The target is a 5'-deoxynucleotidase from the Microgenomates group. The binder's site covers a loop and the helical surface beside it, where exposed hydrophobic side chains lie among acidic residues and lysines.

Target sequence: MKAFYDKIVKIKHTKRQGWLDRGLDSDTIGSHVFGAMNIGWYLSSLEKVDPNKVVTMLLVHDLVMAEIEDITPSSGKYKIKKDLEEVAKLKVSESLPKELSKNYLLLFDEFQKMETVEAQVAREADKLETLFQGEVYEEKTDKNLLDEFLSTYKGIFKTKHGKKLFDEIKLRHNQKYDTKS

The starting design is a helical minibinder of 94 residues: HKHTKEEDDEAYRRMQFVKNYLSGEELIEILMEFVKNNPELRKMLEMLPEHNPGKDPHISGNAQLAQLYYEHPEDFDRIIKILEKKAGKRKLLQ

Predicted starting complex, target first:
Amino acid sequence: MKAFYDKIVKIKHTKRQGWLDRGLDSDTIGSHVFGAMNIGWYLSSLEKVDPNKVVTMLLVHDLVMAEIEDITPSSGKYKIKKDLEEVAKLKVSESLPKELSKNYLLLFDEFQKMETVEAQVAREADKLETLFQGEVYEEKTDKNLLDEFLSTYKGIFKTKHGKKLFDEIKLRHNQKYDTKS
Amino acid sequence: HKHTKEEDDEAYRRMQFVKNYLSGEELIEILMEFVKNNPELRKMLEMLPEHNPGKDPHISGNAQLAQLYYEHPEDFDRIIKILEKKAGKRKLLQ
Repeated sequence: MKAFYDKIVKIKHTKRQGWLDRGLDSDTIGSHVFGAMNIGWYLSSLEKVDPNKVVTMLLVHDLVMAEIEDITPSSGKYKIKKDLEEVAKLKVSESLPKELSKNYLLLFDEFQKMETVEAQVAREADKLETLFQGEVYEEKTDKNLLDEFLSTYKGIFKTKHGKKLFDEIKLRHNQKYDTKS
Repeated sequence: HKHTKEEDDEAYRRMQFVKNYLSGEELIEILMEFVKNNPELRKMLEMLPEHNPGKDPHISGNAQLAQLYYEHPEDFDRIIKILEKKAGKRKLLQ
């Protein structure tokens, strides 16, 4: 338990690189995971997808960030991010009892593959949390922060309710900043 | 380790060249020989093939190279040169 909890402590206190790169006093990876889990519960319930599996997948999906830095799309390391995560997931799994280690790796691998409806909903919730948090930062700082995220996430939303939430965020952002005029 | 974006991009291109001309099995074999006297690195590299979904050796080999670049850049530089030499010979035979 001690080695596993040390990883939990680390992600509870690690700032998110995407907000740091934008000059913000970022929330943490742990706080992002909490937000993503709640959105995952919301979306999975509306999409009639198993919310327990979606929430558990989100609970564990960023434990690898205890072993590697938070690598954003603008980083030169982005092309090797998934390769680094293959090593990091094994380091996380070694901190767990054998039964939990197996279940962790199955959940992590399913999330990365994005081949199941549960993994798709989890990915949508993960990215929506970033967008909703970005709206909070735009309100607090009066900075235009979402353009790159909205562009990067274009086309990833496949579920009815995920698309609806994304479109609503995009509309509110465009109305605030008039980016189409 | 702190690298420039240009260094990261170059490391990625070098890894892709090796992947294009060596099999995943050859890559893993050469890496395991390179680290045979480093118990910590050897243990980590031996675990990757067993946890590779679908048993694709290129996935394990890419992860091994990325980890060396990230944590052990001097070791990465030495091994990538060996791999490039072998990949280059294989390319000439095509």

Every structure and outcome here is computed, and none rests on a binding measurement. Each candidate makes one or two replacements in the template, the best design so far, and is compared with it.

The first candidate combines Y12->Q in helix 1 with Y69->I in helix 4, and predicted binding is far weaker. In the template, binder Y12 rests against target K79 and binder Y69 against target I80; the candidate has no reliable placement on the target. The smaller side chains may cover this loop less well than the rings, though neither replacement is tested alone.

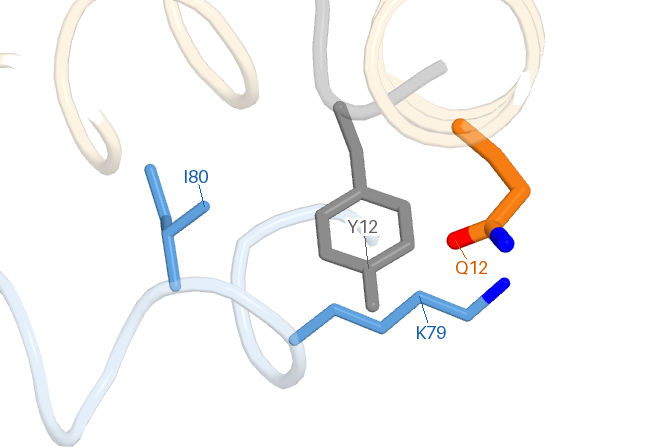
Y12->Q overlaid on the template's pose near target K79 and I80, with the old side chain gray, the new one orange and target residues blue. Throughout, dashed lines are the polar contacts of just the one model drawn; the description keeps to bonds found in a majority of the models.

E74->D, in helix 5, makes predicted binding much weaker. Binder E74 has no consistent contact with the target, yet shortening it by one carbon leaves the binding mode uncertain. The contacts do not explain this loss.

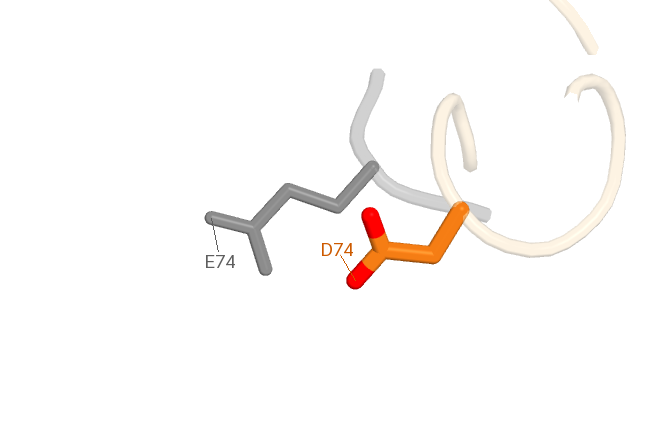
E74->D overlaid on the template's pose, with no target residue near enough to draw.

With H51->V in helix 3 and A63->L in helix 4, predicted binding is far weaker. Binder H51 originally lies against target L90 and L105, and binder A63 against target D83. No dependable complex emerges after the change. Valine may fall short of the leucines, or the larger residue at 63 may crowd the aspartate.

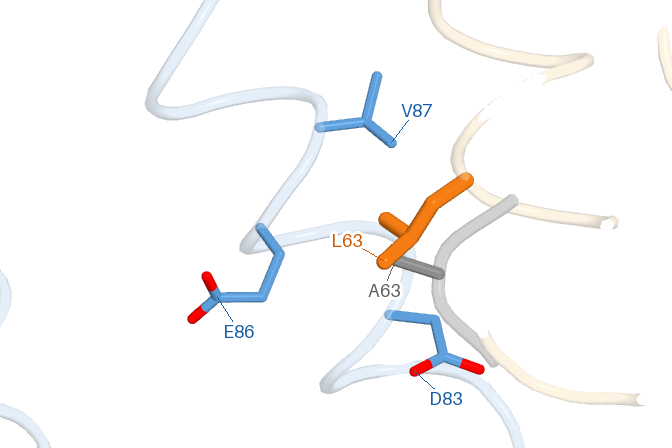
A63->L with target D83, E86 and V87.

Pairing L48->Y in helix 3 with P53->R in the following loop gives much weaker predicted binding. Binder L48 sits against target E86, V87 and L90, while binder P53 has no lasting partner. The candidate cannot be placed with confidence. A bulky tyrosine could fit the leucine's space poorly, but losing the proline could also be responsible.

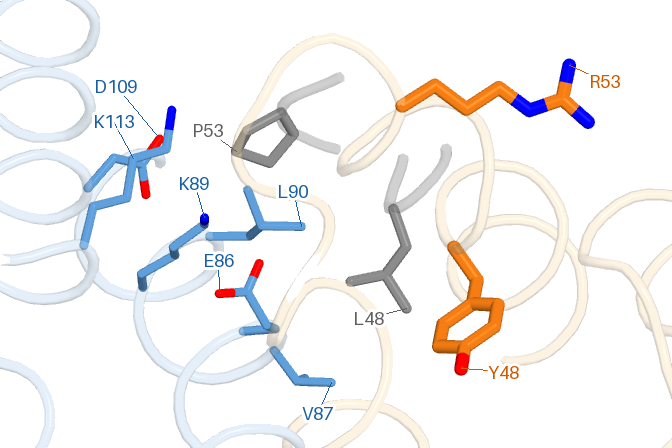
L48->Y and P53->R superimposed on the template's pose, with target E86, V87, K89, L90, D109 and K113.

A63->L appears next alongside Y70->S, both in helix 4, and predicted binding is far weaker. Binder Y70 touches target I68, E69, K77 and L84 and hydrogen-bonds to the E69 backbone. Serine is probably too short to do the same, and the candidate's position is unresolved. Since the leucine at 63 comes with it, the tyrosine's share of the loss is unknown.

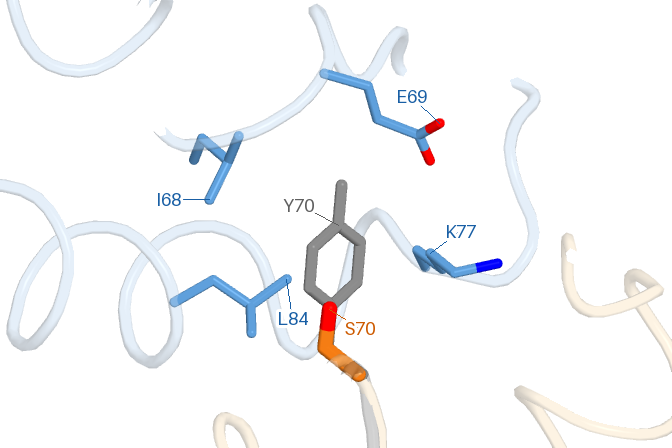
Y70->S in the template's pose, with target I68, E69, K77 and L84.

The candidate carrying M44->R in helix 3 and Q67->Y in helix 4 shows much weaker predicted binding. Both original side chains lean on target V87, and their replacements yield no trustworthy arrangement. A charge and a large ring may be hard to accommodate around this small hydrophobic residue, although their effects cannot be separated.

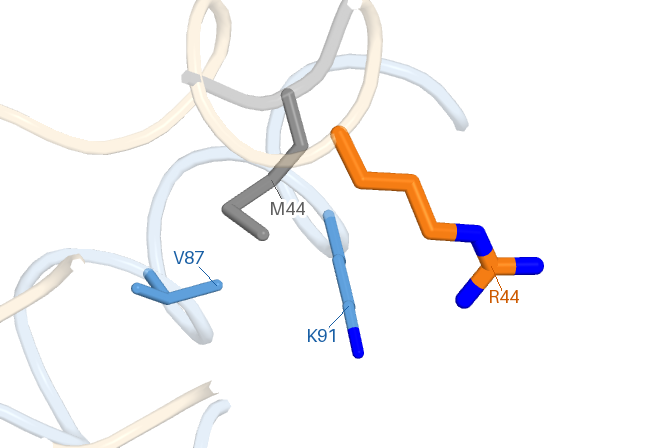
M44->R overlaid on the template's pose beside target V87 and K91.

For A66->N alone, in helix 4, predicted binding is far weaker. The methyl group of binder A66 nestles among target I80, D83 and L84, whereas the asparagine version has no well-defined binding mode. A larger, polar group probably lacks room in this partly hydrophobic spot.

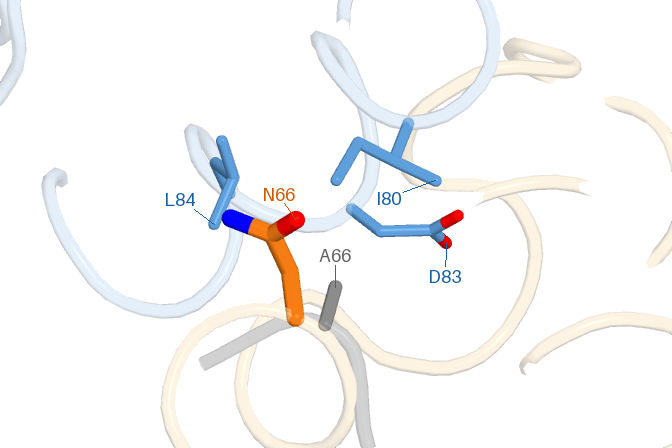
A66->N in the template's pose, among target I80, D83 and L84.

P53->K, in the loop after helix 3, leaves predicted binding much weaker. The proline makes no stable target contact, so lost contacts cannot explain why the complex becomes uncertain. Proline may hold the loop in shape, or a positive charge may be unwelcome near target K89 and K113. Either would also fit the earlier arginine candidate.

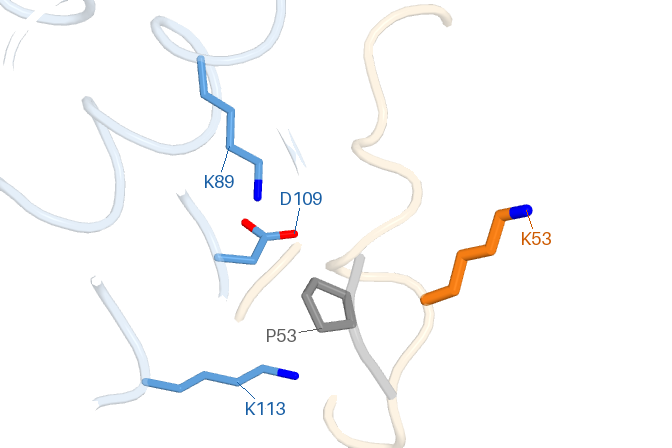
P53->K superimposed on the template's pose, with target K89, D109 and K113.

Under A66->K, predicted binding is far weaker. The alanine's fit against target I80, D83 and L84 gives way to an unreliable placement, even though lysine could in principle pair with the aspartate. Together with the asparagine result, this suggests that the position has room only for a small side chain.

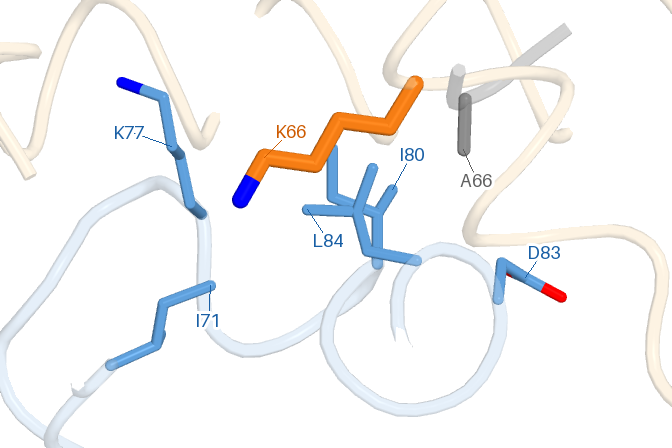
A66->K in the template's pose, with target I71, K77, I80, D83 and L84.

The single replacement Q67->D results in much weaker predicted binding. Binder Q67 lies against target V87, and with aspartate no clear complex is found. The likely cost is a shorter side chain that brings a charge close to a hydrophobic surface.

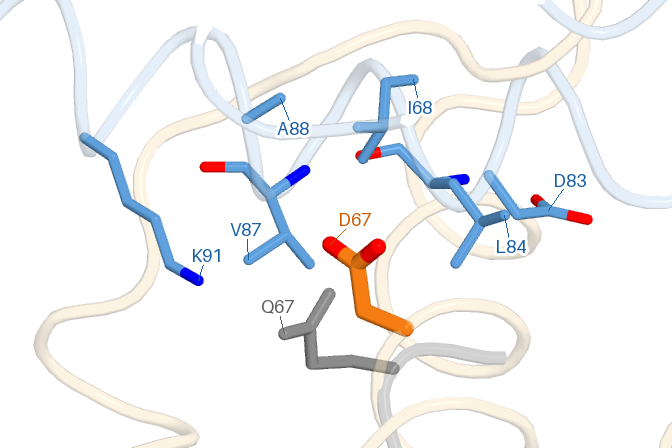
Q67->D overlaid on the template's pose, with target I68, D83, L84, V87, A88 and K91.

When D9->E in helix 1 joins Q64->F in helix 4, predicted binding is far stronger. Binder residue 9 only grazes target G76 before and after, and residue 64 has no persistent target contact in either form. The changes appear elsewhere: binder K5 gains a hydrogen bond to the backbone of target S74 and contact with target G76, and binder M15 meets target I80. Binder D8 loses its hydrogen bond to the backbone of target K77. Helix 1 may be settling differently against the loop, but neither replacement can take the credit alone. Both carry forward in the new template.

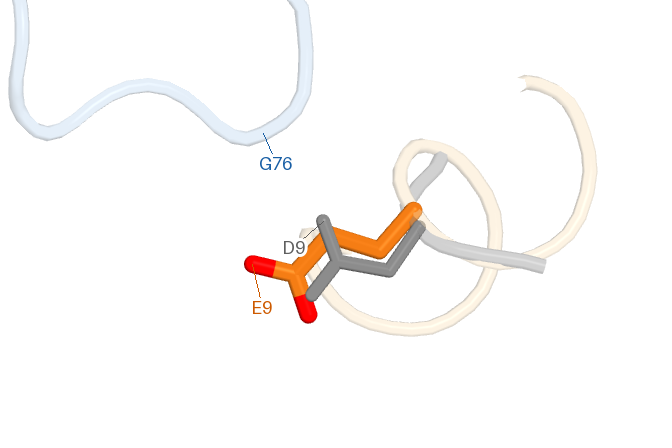
D9->E beside target G76.

On this template, N62->Q and Q67->V, both in helix 4, make predicted binding weaker. Binder residue 62 still just brushes target D83, and valine keeps the contact with target V87. In helix 3, however, binder L48 loses target E86, and binder H51 loses the hydrogen bonds it makes in the template to target K89 and D109. The pair may shift how the helices sit, perhaps because beta-branched valine suits a helix poorly. Neither replacement is kept.

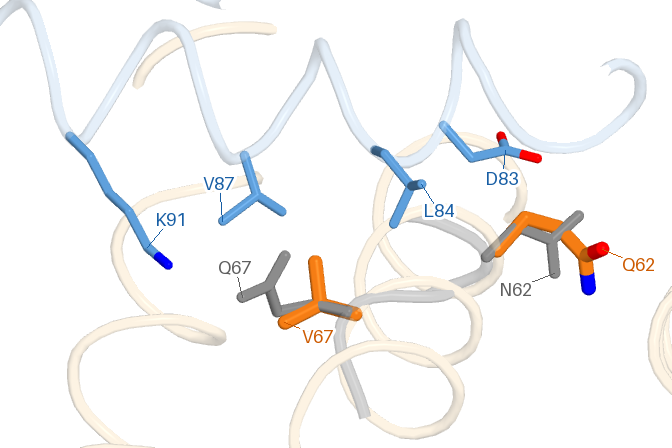
Q67->V and N62->Q with target D83, L84, V87 and K91.

Combining L48->I with Y70->R gives far weaker predicted binding. In the template, binder L48 covers target E86, V87 and L90, while binder Y70 retains its broad packing and hydrogen-bonds to both the backbone and side chain of target E69. The candidate has no convincing placement. Arginine may be a poor substitute for the ring, or isoleucine's different branching may disturb the fit.

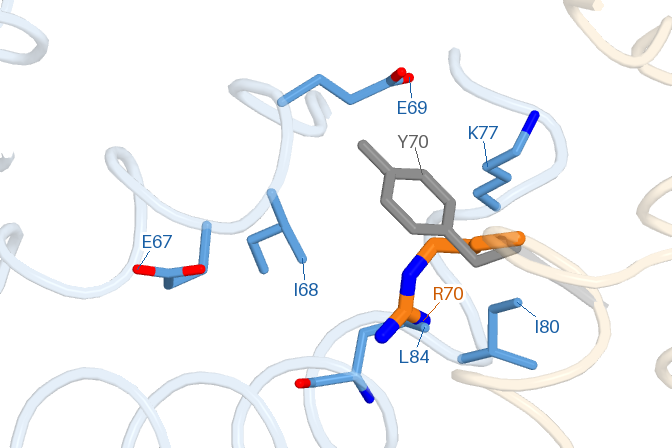
Y70->R in the template's pose, with target E67, I68, E69, K77, I80 and L84.

After A63->K and E71->D, both in helix 4, predicted binding is much weaker. Binder A63 fits against target D83 and E86 in the template, and binder E71 only skims target E67 and K91. With the replacements, the bound arrangement is uncertain. Lysine would complement the nearby acids in charge, so crowding is a plausible reading, as with leucine here, but the shortened acid at 71 may contribute.

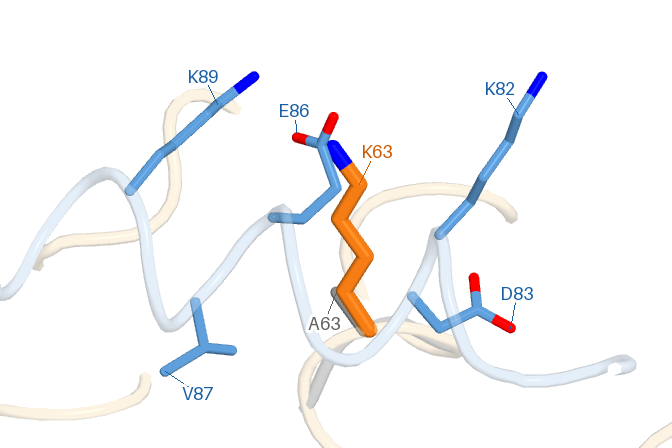
A63->K superimposed on the template's pose, with target K82, D83, E86, V87 and K89.

H1->A at the N-terminus and D8->H in helix 1 together leave predicted binding far weaker. Binder H1 has no regular partner, whereas binder D8 touches target G76 and K77 and forms a salt bridge with that lysine. The candidate lacks a dependable binding mode. Loss of the charge pair is the likelier cause, though it is not isolated.

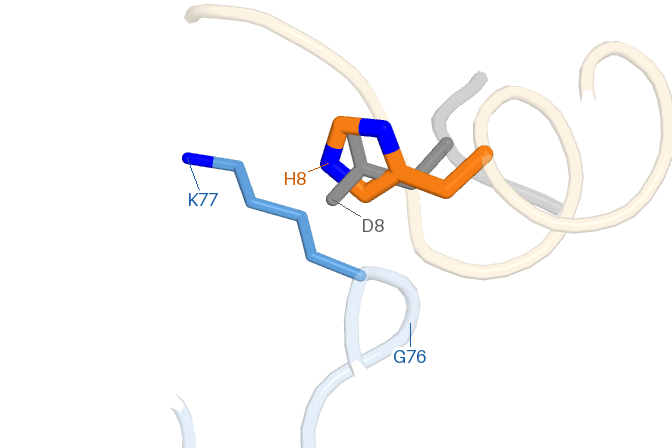
D8->H with target G76 and K77.

With Q67->M, predicted binding is stronger. Methionine rests on target V87 just as glutamine does, so the gain presumably comes from offering the valine a nonpolar, flexible chain of similar length. That reading agrees with the weaker predictions for short, charged aspartate and for the pairs containing branched valine or bulky tyrosine. The replacement is kept.

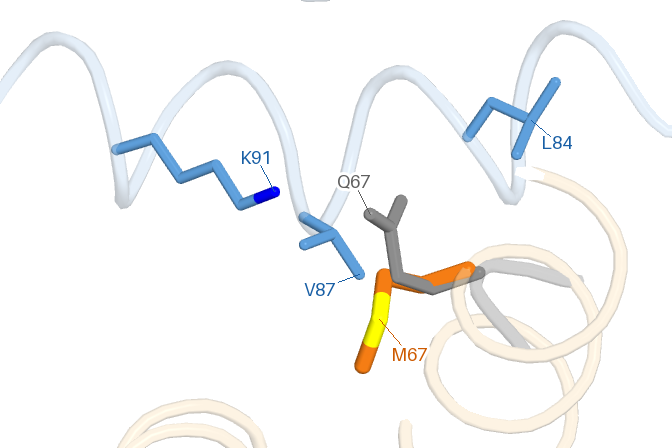
Q67->M with target L84, V87 and K91.

The best design overall carries D9->E, Q64->F and Q67->M. Its predicted binding is far stronger than that of the starting design, and its interface is modelled with confidence.

Final sequence: HKHTKEEDEEAYRRMQFVKNYLSGEELIEILMEFVKNNPELRKMLEMLPEHNPGKDPHISGNAFLAMLYYEHPEDFDRIIKILEKKAGKRKLLQ

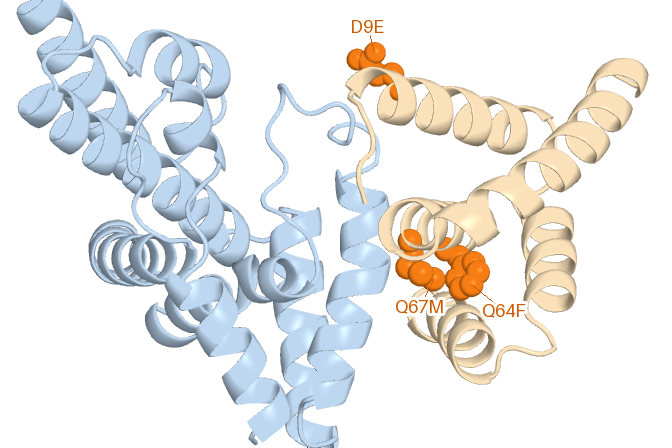
The whole final complex, with the target pale blue, the binder pale orange and the side chains that differ from the start as orange spheres.

Against this target, the predictions favor nonpolar cover over the helical patch at target V87 and L90, supplied by binder M44, M47, L48 and M67, with binder H51 reaching target L105. Methionine at 67 is the only gain traced to a single replacement. Close to target D83, they favor small side chains: alanine at binder 66 and, on evidence from paired replacements, at 63. The target's loop is met by aromatic binder Y12 and Y70, the latter hydrogen-bonding to target E69, and by binder M15 on target I80.

Polar partners surround this core. Binder D8, K43 and E71 form salt bridges with target K77, E94 and K91, respectively, while binder K5 and N52 hydrogen-bond to the target's S74 backbone and E86. Binder E9 and F64 are favored as a pair despite little direct contact.

The predictions argue against larger polar side chains at binder 66 and a short acid at 67, and less directly against bulk at 63 or giving up binder D8, L48 or the interface tyrosines. They also favor keeping binder P53 and E74, which show that a residue without steady target contact is not necessarily free to change.